# Fitting a minibinder to a basic surface on an SRPBCC protein

A surface rich in arginine and lysine poses a chemical problem. Its charges are comfortable in water, so a binder must compensate for any that it buries while also covering the nonpolar patches between them. The site studied here, on an SRPBCC family protein from Actinomycetes, was such a surface, built mainly from strands and loops.

The target sequence, possibly a single domain of the protein: MDTTQPVAVQAHYTAVKKLGHWTTARRFEVRARRGMAVLDLRSPRIEQGEIEVRLDLDHSMVKLLLPEDAVVDHWDLHWLGRGRVKDHEAPRAEGGRRVRLVGEIRHGEVRVRRGGIAMLSAMFSRAYVEDLRRAHREGGMPTVDDPTRVA

The starting design, a 73-residue minibinder: NRSDFELFLEDPDSPFAKILQQLVEEWKNGGSREEVLKKADSLWDSFIFDDDDDIDDELALEFLRFLKYLENQ

All structures and changes in binding described here came from computation, and none was measured.

The binder met the target with helix 2, helix 3 and the acidic loop between them. Each mutant was compared with the parent sequence, meaning the best design up to that point, and its mutations were carried forward only if it improved on that parent.

## Helix 2 and the adjoining loop

W44H/F49Q/D54S replaced two aromatic residues and a loop aspartate. Binder W44 had hydrogen-bonded to the backbone of target H59, and binder F49 had rested against target R82, G83, H107 and G108, while D54 had no lasting partner. The mutant was predicted to bind far worse. It could not be placed reliably on the target. Loss of the large aromatic surfaces was a plausible cause, although the three mutations could not be judged separately.

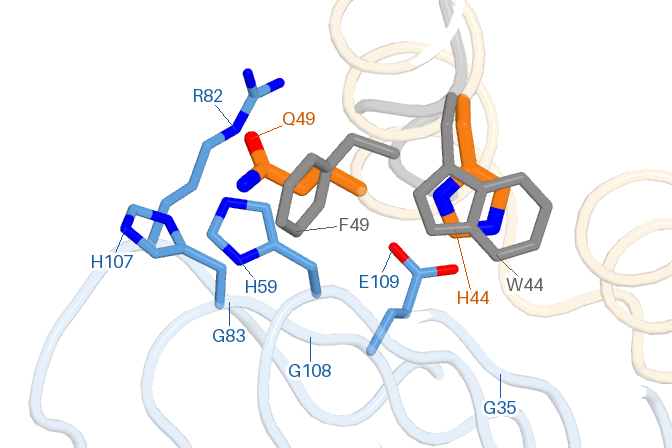
F49Q and W44H are laid onto the parent's pose near target H59, R82 and H107, with old side chains in gray, new ones in orange and target residues in blue. Dashes in these pictures mark polar contacts in a single prediction; the text counts only contacts that most of the models share.

I48E/F49Y/I55M added a hydroxyl to the F49 ring and changed two isoleucines. Binder I48 had lain against target H59 and M61, with a backbone hydrogen bond to target R111, whereas I55 had no steady contact. In the prediction, this combination seemed to hurt binding severely, and no clear binding mode remained. Putting a carboxylate where a hydrocarbon had packed may have been costly even on a basic target, though either accompanying mutation could have contributed.

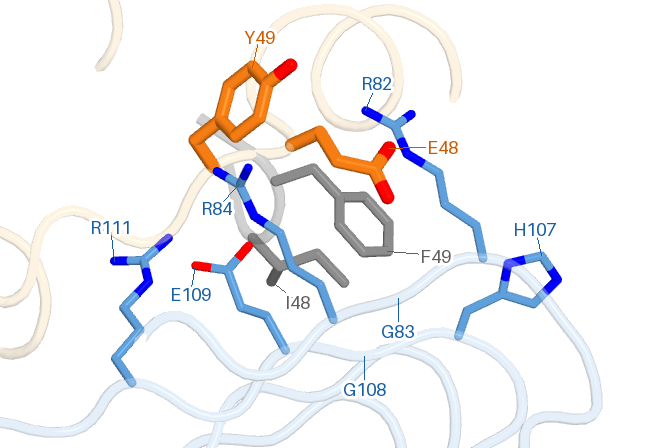
I48E and F49Y are overlaid on the parent's pose beside target R82, H107, E109 and R111.

## Helix 3 and the acidic loop

L64I moved a side-chain branch in helix 3, where the leucine had touched target Y13, T14 and R34. With this mutation, recognition of the target was expected to deteriorate. The binder's position became uncertain. Since the two residues are isomers, shape was the likely explanation: isoleucine branches next to the backbone, fills space differently and suits a helix somewhat less well.

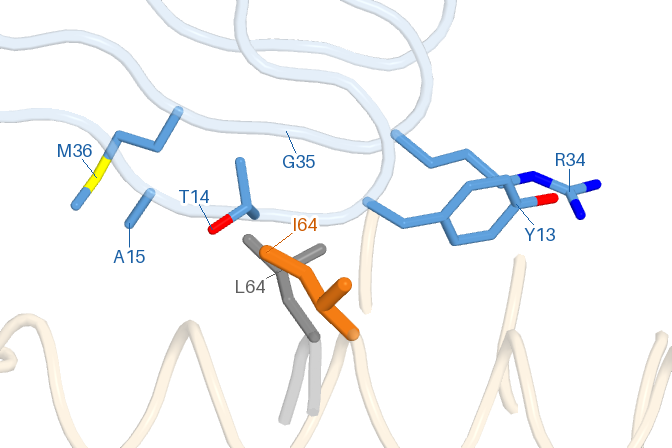
L64I is shown with target Y13, T14, R34 and G35.

D52T removed a negative charge from a loop position that had no regular partner on the target. Predicted binding was comparable to that of the parent sequence, which was retained. The threonine found no partner either, suggesting that this particular charge contributed little.

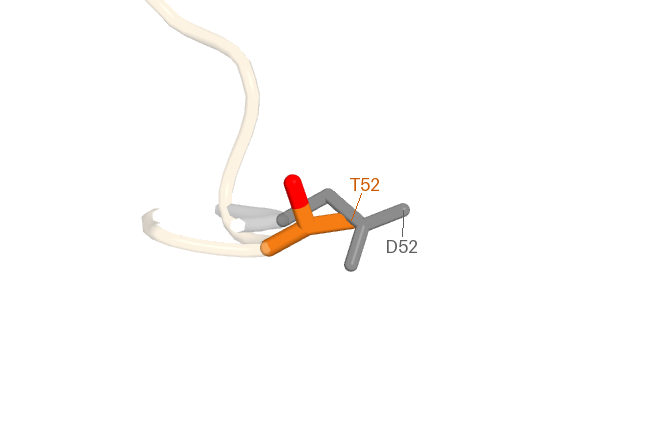
D52T is shown with no target residue near enough to be drawn.

D57V removed a negative charge from helix 3. This aspartate had formed salt bridges with target K17 and K63 and had packed against target K17 and M36. The mutant bound far worse in the model and had no dependable orientation. Valine is close to aspartate in size but cannot pair with lysine, so the lost salt bridges probably mattered. Set beside D52T, this suggested that the location of an acid counted for more than net charge.

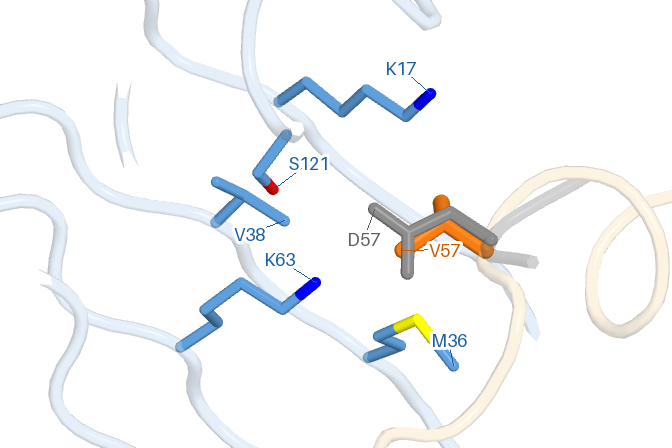
D57V is shown among target K17, M36, V38 and K63.

I48N/D51Q/K68Y altered both helices and the loop. Binder I48 had covered target H59 and M61, binder D51 had paired with target R84, and binder K68 had leaned on target Y13. Together the mutations appeared to do great harm to computed binding, leaving no trustworthy complex. As with I48E, a polar residue had replaced the isoleucine, but neither mutant isolated that change.

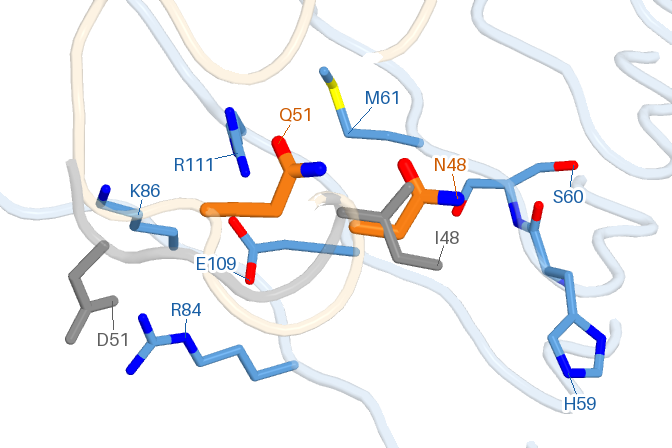
I48N and D51Q are superimposed on the parent's pose near target H59, M61, R84 and R111.

L67W enlarged another of the helix 3 residues that contacted target Y13. Recognition was predicted to deteriorate sharply, and the model gave no firm placement. Although tryptophan can stack with tyrosine, binder L64, K68 and E71 already gathered around this ring, and there may have been no room for an indole.

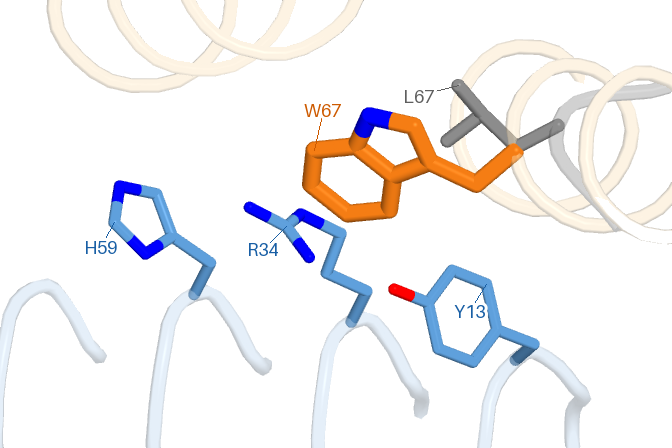
L67W is shown beside target Y13, R34 and H59.

D57E lengthened the acid that paired with target K17 and K63 by one methylene group. Binding was computed to be better, and this mutant became the parent sequence. E57 kept a salt bridge to target K17 and touched target A15. Elsewhere, binder I55 gained contact with target M61, while binder I48 left M61 and binder F49 left target H107. The longer side chain may have preserved the charge pairing that valine could not offer while letting the binder settle differently.

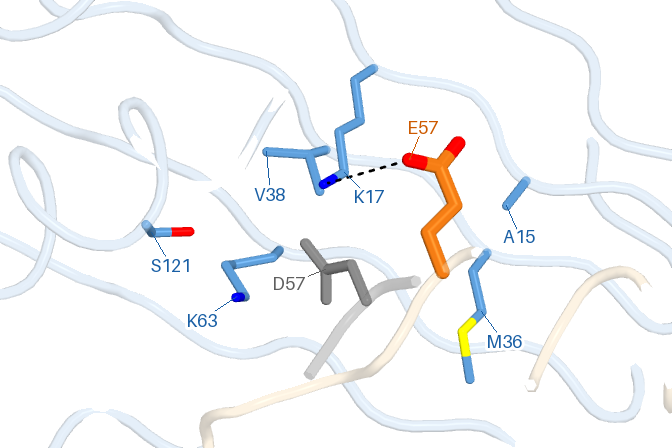
D57E is shown with target A15, K17, M36 and K63.

## Around the loop and along helix 3

F49H put a smaller, polar ring at the end of helix 2, where phenylalanine now lay against target R82, G83, G108 and E109. The mutant was predicted to bind worse. Histidine touched target R82 and H107, and the binder shifted, so that its I48 regained target M61 but its W44 and F47 lost target M36. The imidazole may have given up nonpolar packing without earning hydrogen bonds in return.

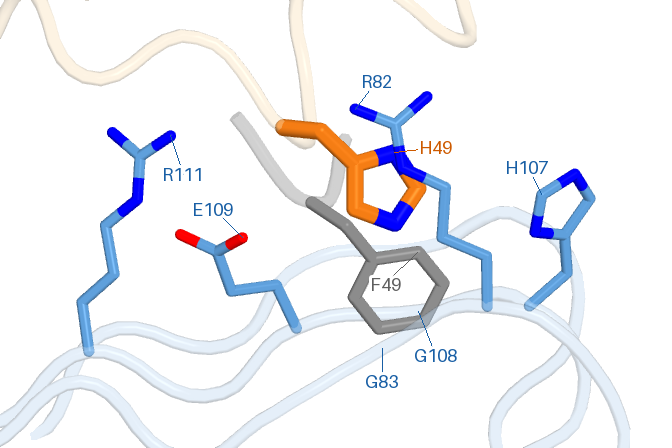
F49H is shown near target R82, H107, G108 and E109.

D50S changed a loop residue that had a backbone hydrogen bond with target R111. The mutation seemed not to matter for predicted binding and was not carried forward. Serine made the same bond, presumably because a main-chain interaction did not require the carboxylate.

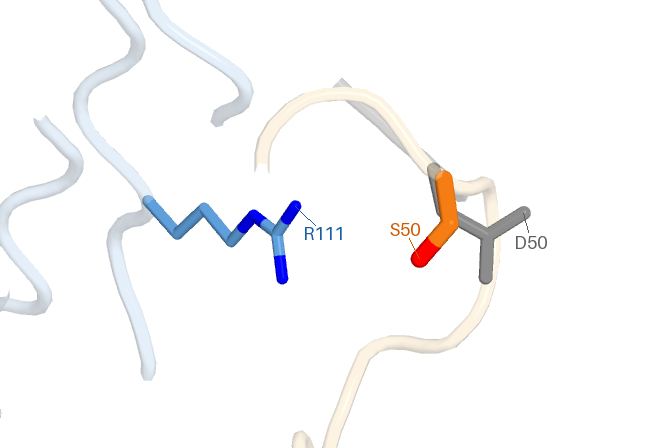
D50S is shown next to target R111.

E34D/D50S/L64I combined that serine with mutations at binder E34, which had no stable contact, and binder L64, which sat against target Y13, T14 and R34. Recognition was expected to deteriorate greatly. No convincing arrangement of the complex emerged. L64I was the leading suspect, since it had been unfavorable alone and D50S had been neutral, but a role for E34D was not excluded.

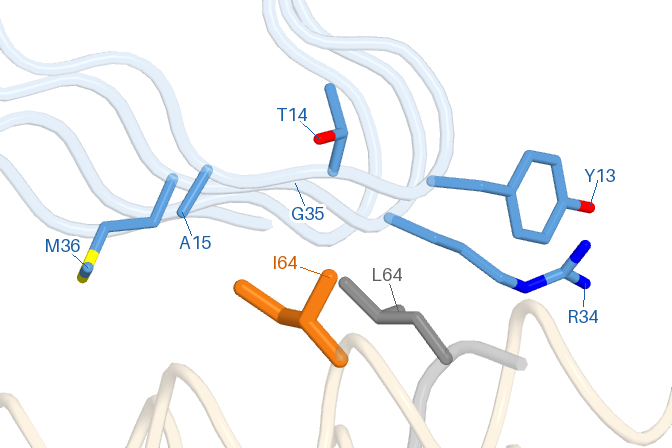
L64I from the triple mutant is shown with target Y13, T14, R34 and G35.

D52Y/D53W/E71D made two loop acids aromatic and shortened an acid in helix 3. In the parent sequence, D52 had grazed target R111, D53 had formed a salt bridge with target R113, and E71 had hydrogen-bonded to target Y13 and paired with target R34. Predicted binding was poorer. Neither new ring found a steady partner, and D71 kept only its packing against target Y13. The binder moved, loosening its hold on target M36 and M61 and bringing its D51 near the like charge of target E109. These costs apparently outweighed new salt bridges from binder D54 to target K63 and R111.

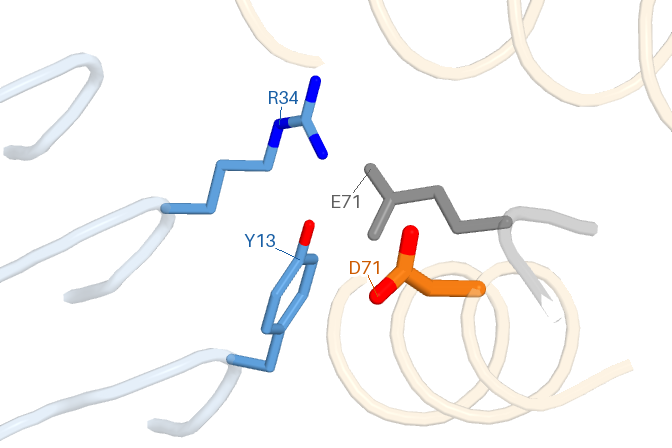
E71D is shown with target Y13 and R34.

F49H/I55V/E71K combined the histidine with a smaller loop residue and a charge reversal. Binder F49 had contacted the target patch around R82 and G108, I55 had covered target M36 and M61, and E71 had engaged target Y13 and R34. This mutant bound better in the model, and all three mutations joined D57E in the parent sequence.

H49 now hydrogen-bonded to the backbone of target R82 and G108. V55 still reached both methionines, and K71 lay against target Y13 without the glutamate's polar bonds. Binder D45 gained a salt bridge to target R82, binder I48 returned to target M61, and target M36 exchanged binder W44 and F47 for E57. Because F49H alone had been unfavorable, its companions may have helped seat the ring where it could hydrogen-bond, but the gain could not be assigned to any one mutation.

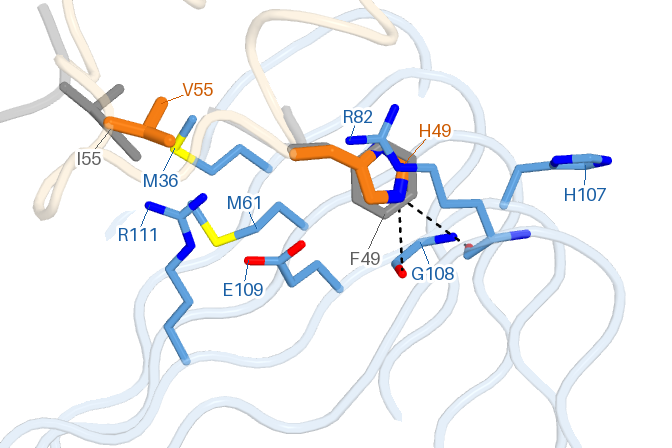
F49H and I55V are shown with target M36, M61, R82 and G108.

## The helix faces around target R34 and M36

W44F exchanged one aromatic residue for another. The tryptophan had rested on target R34 and hydrogen-bonded to the backbone of target H59. The mutation seemed to hurt predicted binding badly, and the binder no longer had a well-defined position. Phenylalanine lacks the indole NH, while the histidine in the earlier triple mutant offered an NH on a much smaller ring. The site probably needed both the donor and the reach of tryptophan.

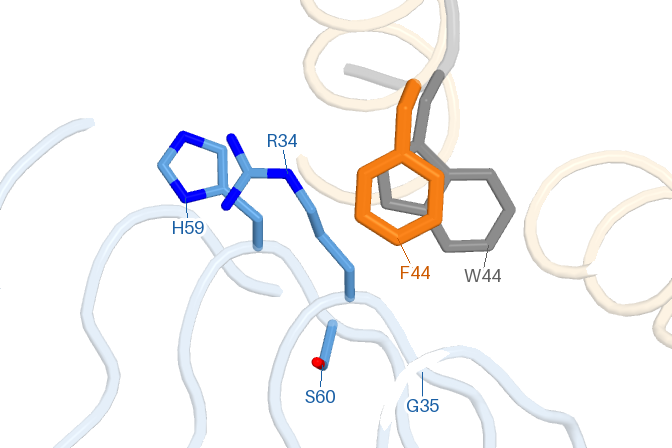
W44F is laid onto the parent's pose near target R34, G35, H59 and S60.

L64I was next made alone in this parent sequence, where the leucine touched target Y13, T14, R34 and G35. Recognition was predicted to fall steeply, and the modelled complex was too uncertain to interpret. Unfavorable results in three backgrounds suggested that this patch selected for the shape of leucine as well as its hydrophobicity.

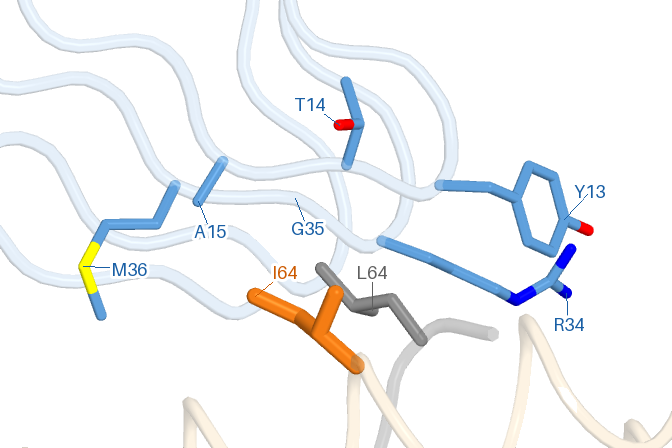
L64I is shown against target Y13, T14, R34 and G35.

K38A/D41E/D54E trimmed a lysine with no persistent target contact and lengthened two acids. Binder D41 had paired with target R34, and binder D54 with target K63 and R113. Binding was computed to be poorer. E41 kept its salt bridge, while E54 held target K63 but traded R113 for packing against target S121 and F124. Binder W44 regained target M36, whereas binder E57 lost both M36 and K63. The longer E54 may have competed with E57 for that lysine, although the individual effects were unresolved.

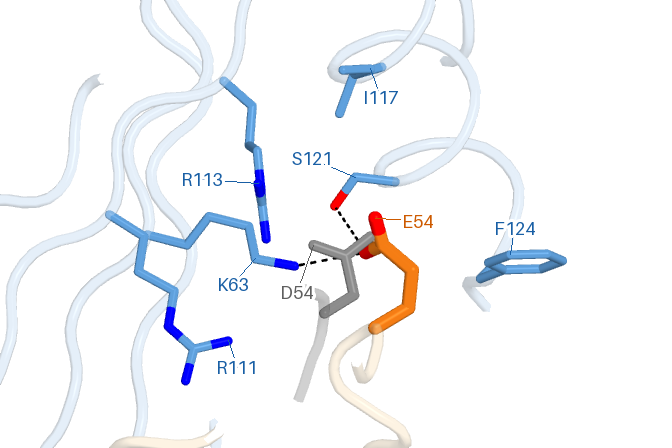
D54E is shown among target K63, R113, S121 and F124.

D41W/H49Q/D54Q replaced the same two acids, partners of target R34, K63 and R113, along with the histidine bonded to the backbone of target R82 and G108. The mutant was predicted to bind far worse and could not be positioned with confidence. Losing salt bridges in separate regions was a plausible cause, as was losing the ring at binder position 49.

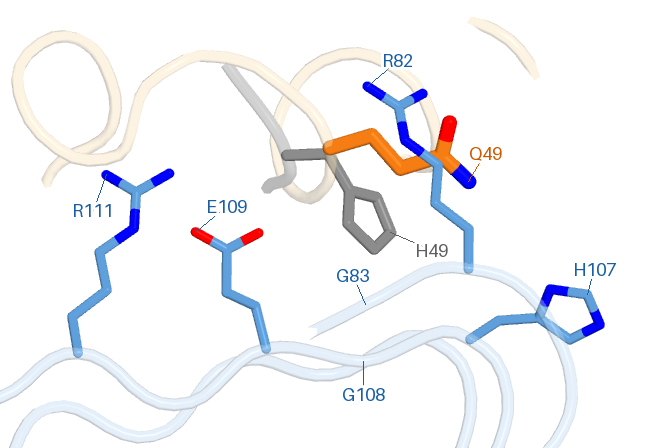
H49Q is overlaid on the parent's pose beside target R82, H107, G108 and E109.

A60G removed a helix 3 methyl group that had pressed against target M36. In the prediction, the mutation seemed to help binding, and it entered the parent sequence. G60 only brushed the methionine, which gained binder W44 as a neighbor and lost binder V55, now against target R111. Glycine usually destabilizes a helix, and these contacts did not clearly explain the gain. The freed space may have allowed a better fit around target M36.

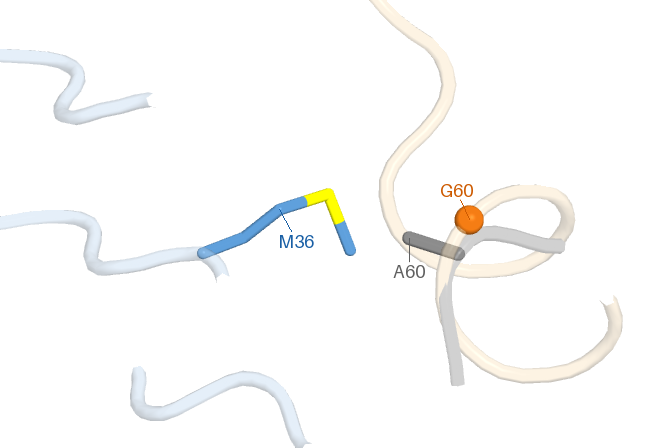
A60G is shown beside target M36.

D41E/W44H/D50S changed the acid paired with target R34, the tryptophan that engaged target M36 and H59, and a loop residue with backbone hydrogen bonds to target K86 and R111. Recognition was expected to deteriorate greatly, and no reliable binding geometry was found. Given the neutral result for D50S alone and the large loss with W44F, removal of the tryptophan was the likeliest cause, though it was not isolated here.

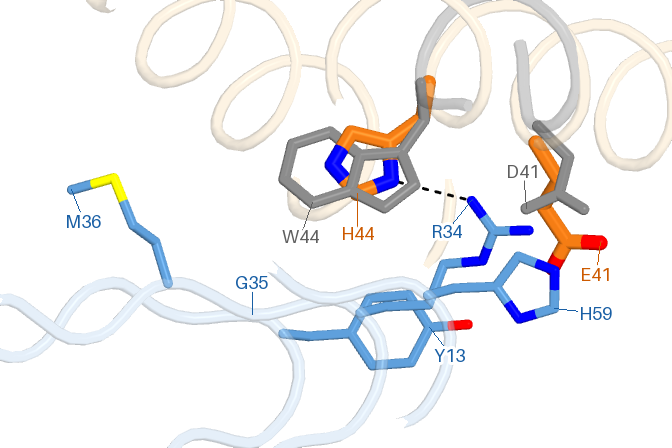
W44H and D41E are shown with target R34, M36 and H59.

## The interface as a whole

The best design carried F49H/I55V/D57E/A60G/E71K. It was predicted to bind far better than the starting design, and its interface was modelled with confidence.

Its sequence: NRSDFELFLEDPDSPFAKILQQLVEEWKNGGSREEVLKKADSLWDSFIHDDDDDVDEELGLEFLRFLKYLKNQ

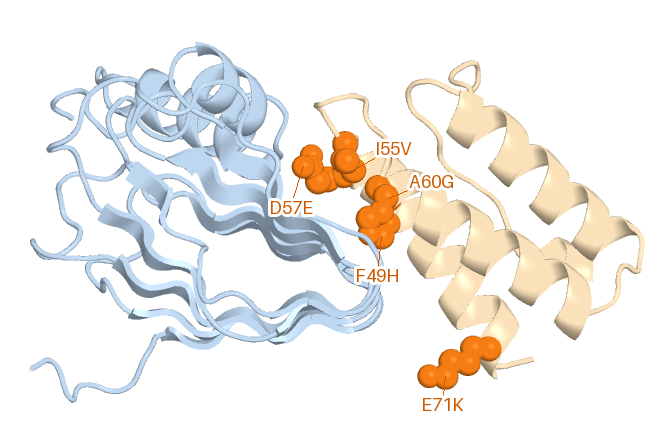
The whole final complex is shown with the target in pale blue, the binder in pale orange and the side chains that differ from the start as orange spheres.

On helix 2, the predictions favored tryptophan at binder position 44, touching target M36 and hydrogen-bonding to the backbone of target H59. They also supported a nonpolar residue at position 48 against target M61, though only through combined mutations. Histidine at position 49 suited the backbone of target R82 and G108 when accompanied by V55 and K71, but was unfavorable alone. On helix 3, they favored leucines at positions 64 and 67 beside target Y13, glycine at 60 near target M36, and an acid at 57, preferably glutamate, facing target K17 and K63.

Around these positions, binder D41, D45, D51, D54 and E58 paired in the final model with target R34, R82, K86, K63 and K17, respectively. Loop positions 50 and 52 made backbone hydrogen bonds, and each had tolerated a small neutral residue. The predictions argued against smaller rings at 44, isoleucine at 64, tryptophan at 67 and loss of the charge at 57. Less certainly, they also disfavored polar residues at 48 and replacing several salt-bridging acids at once.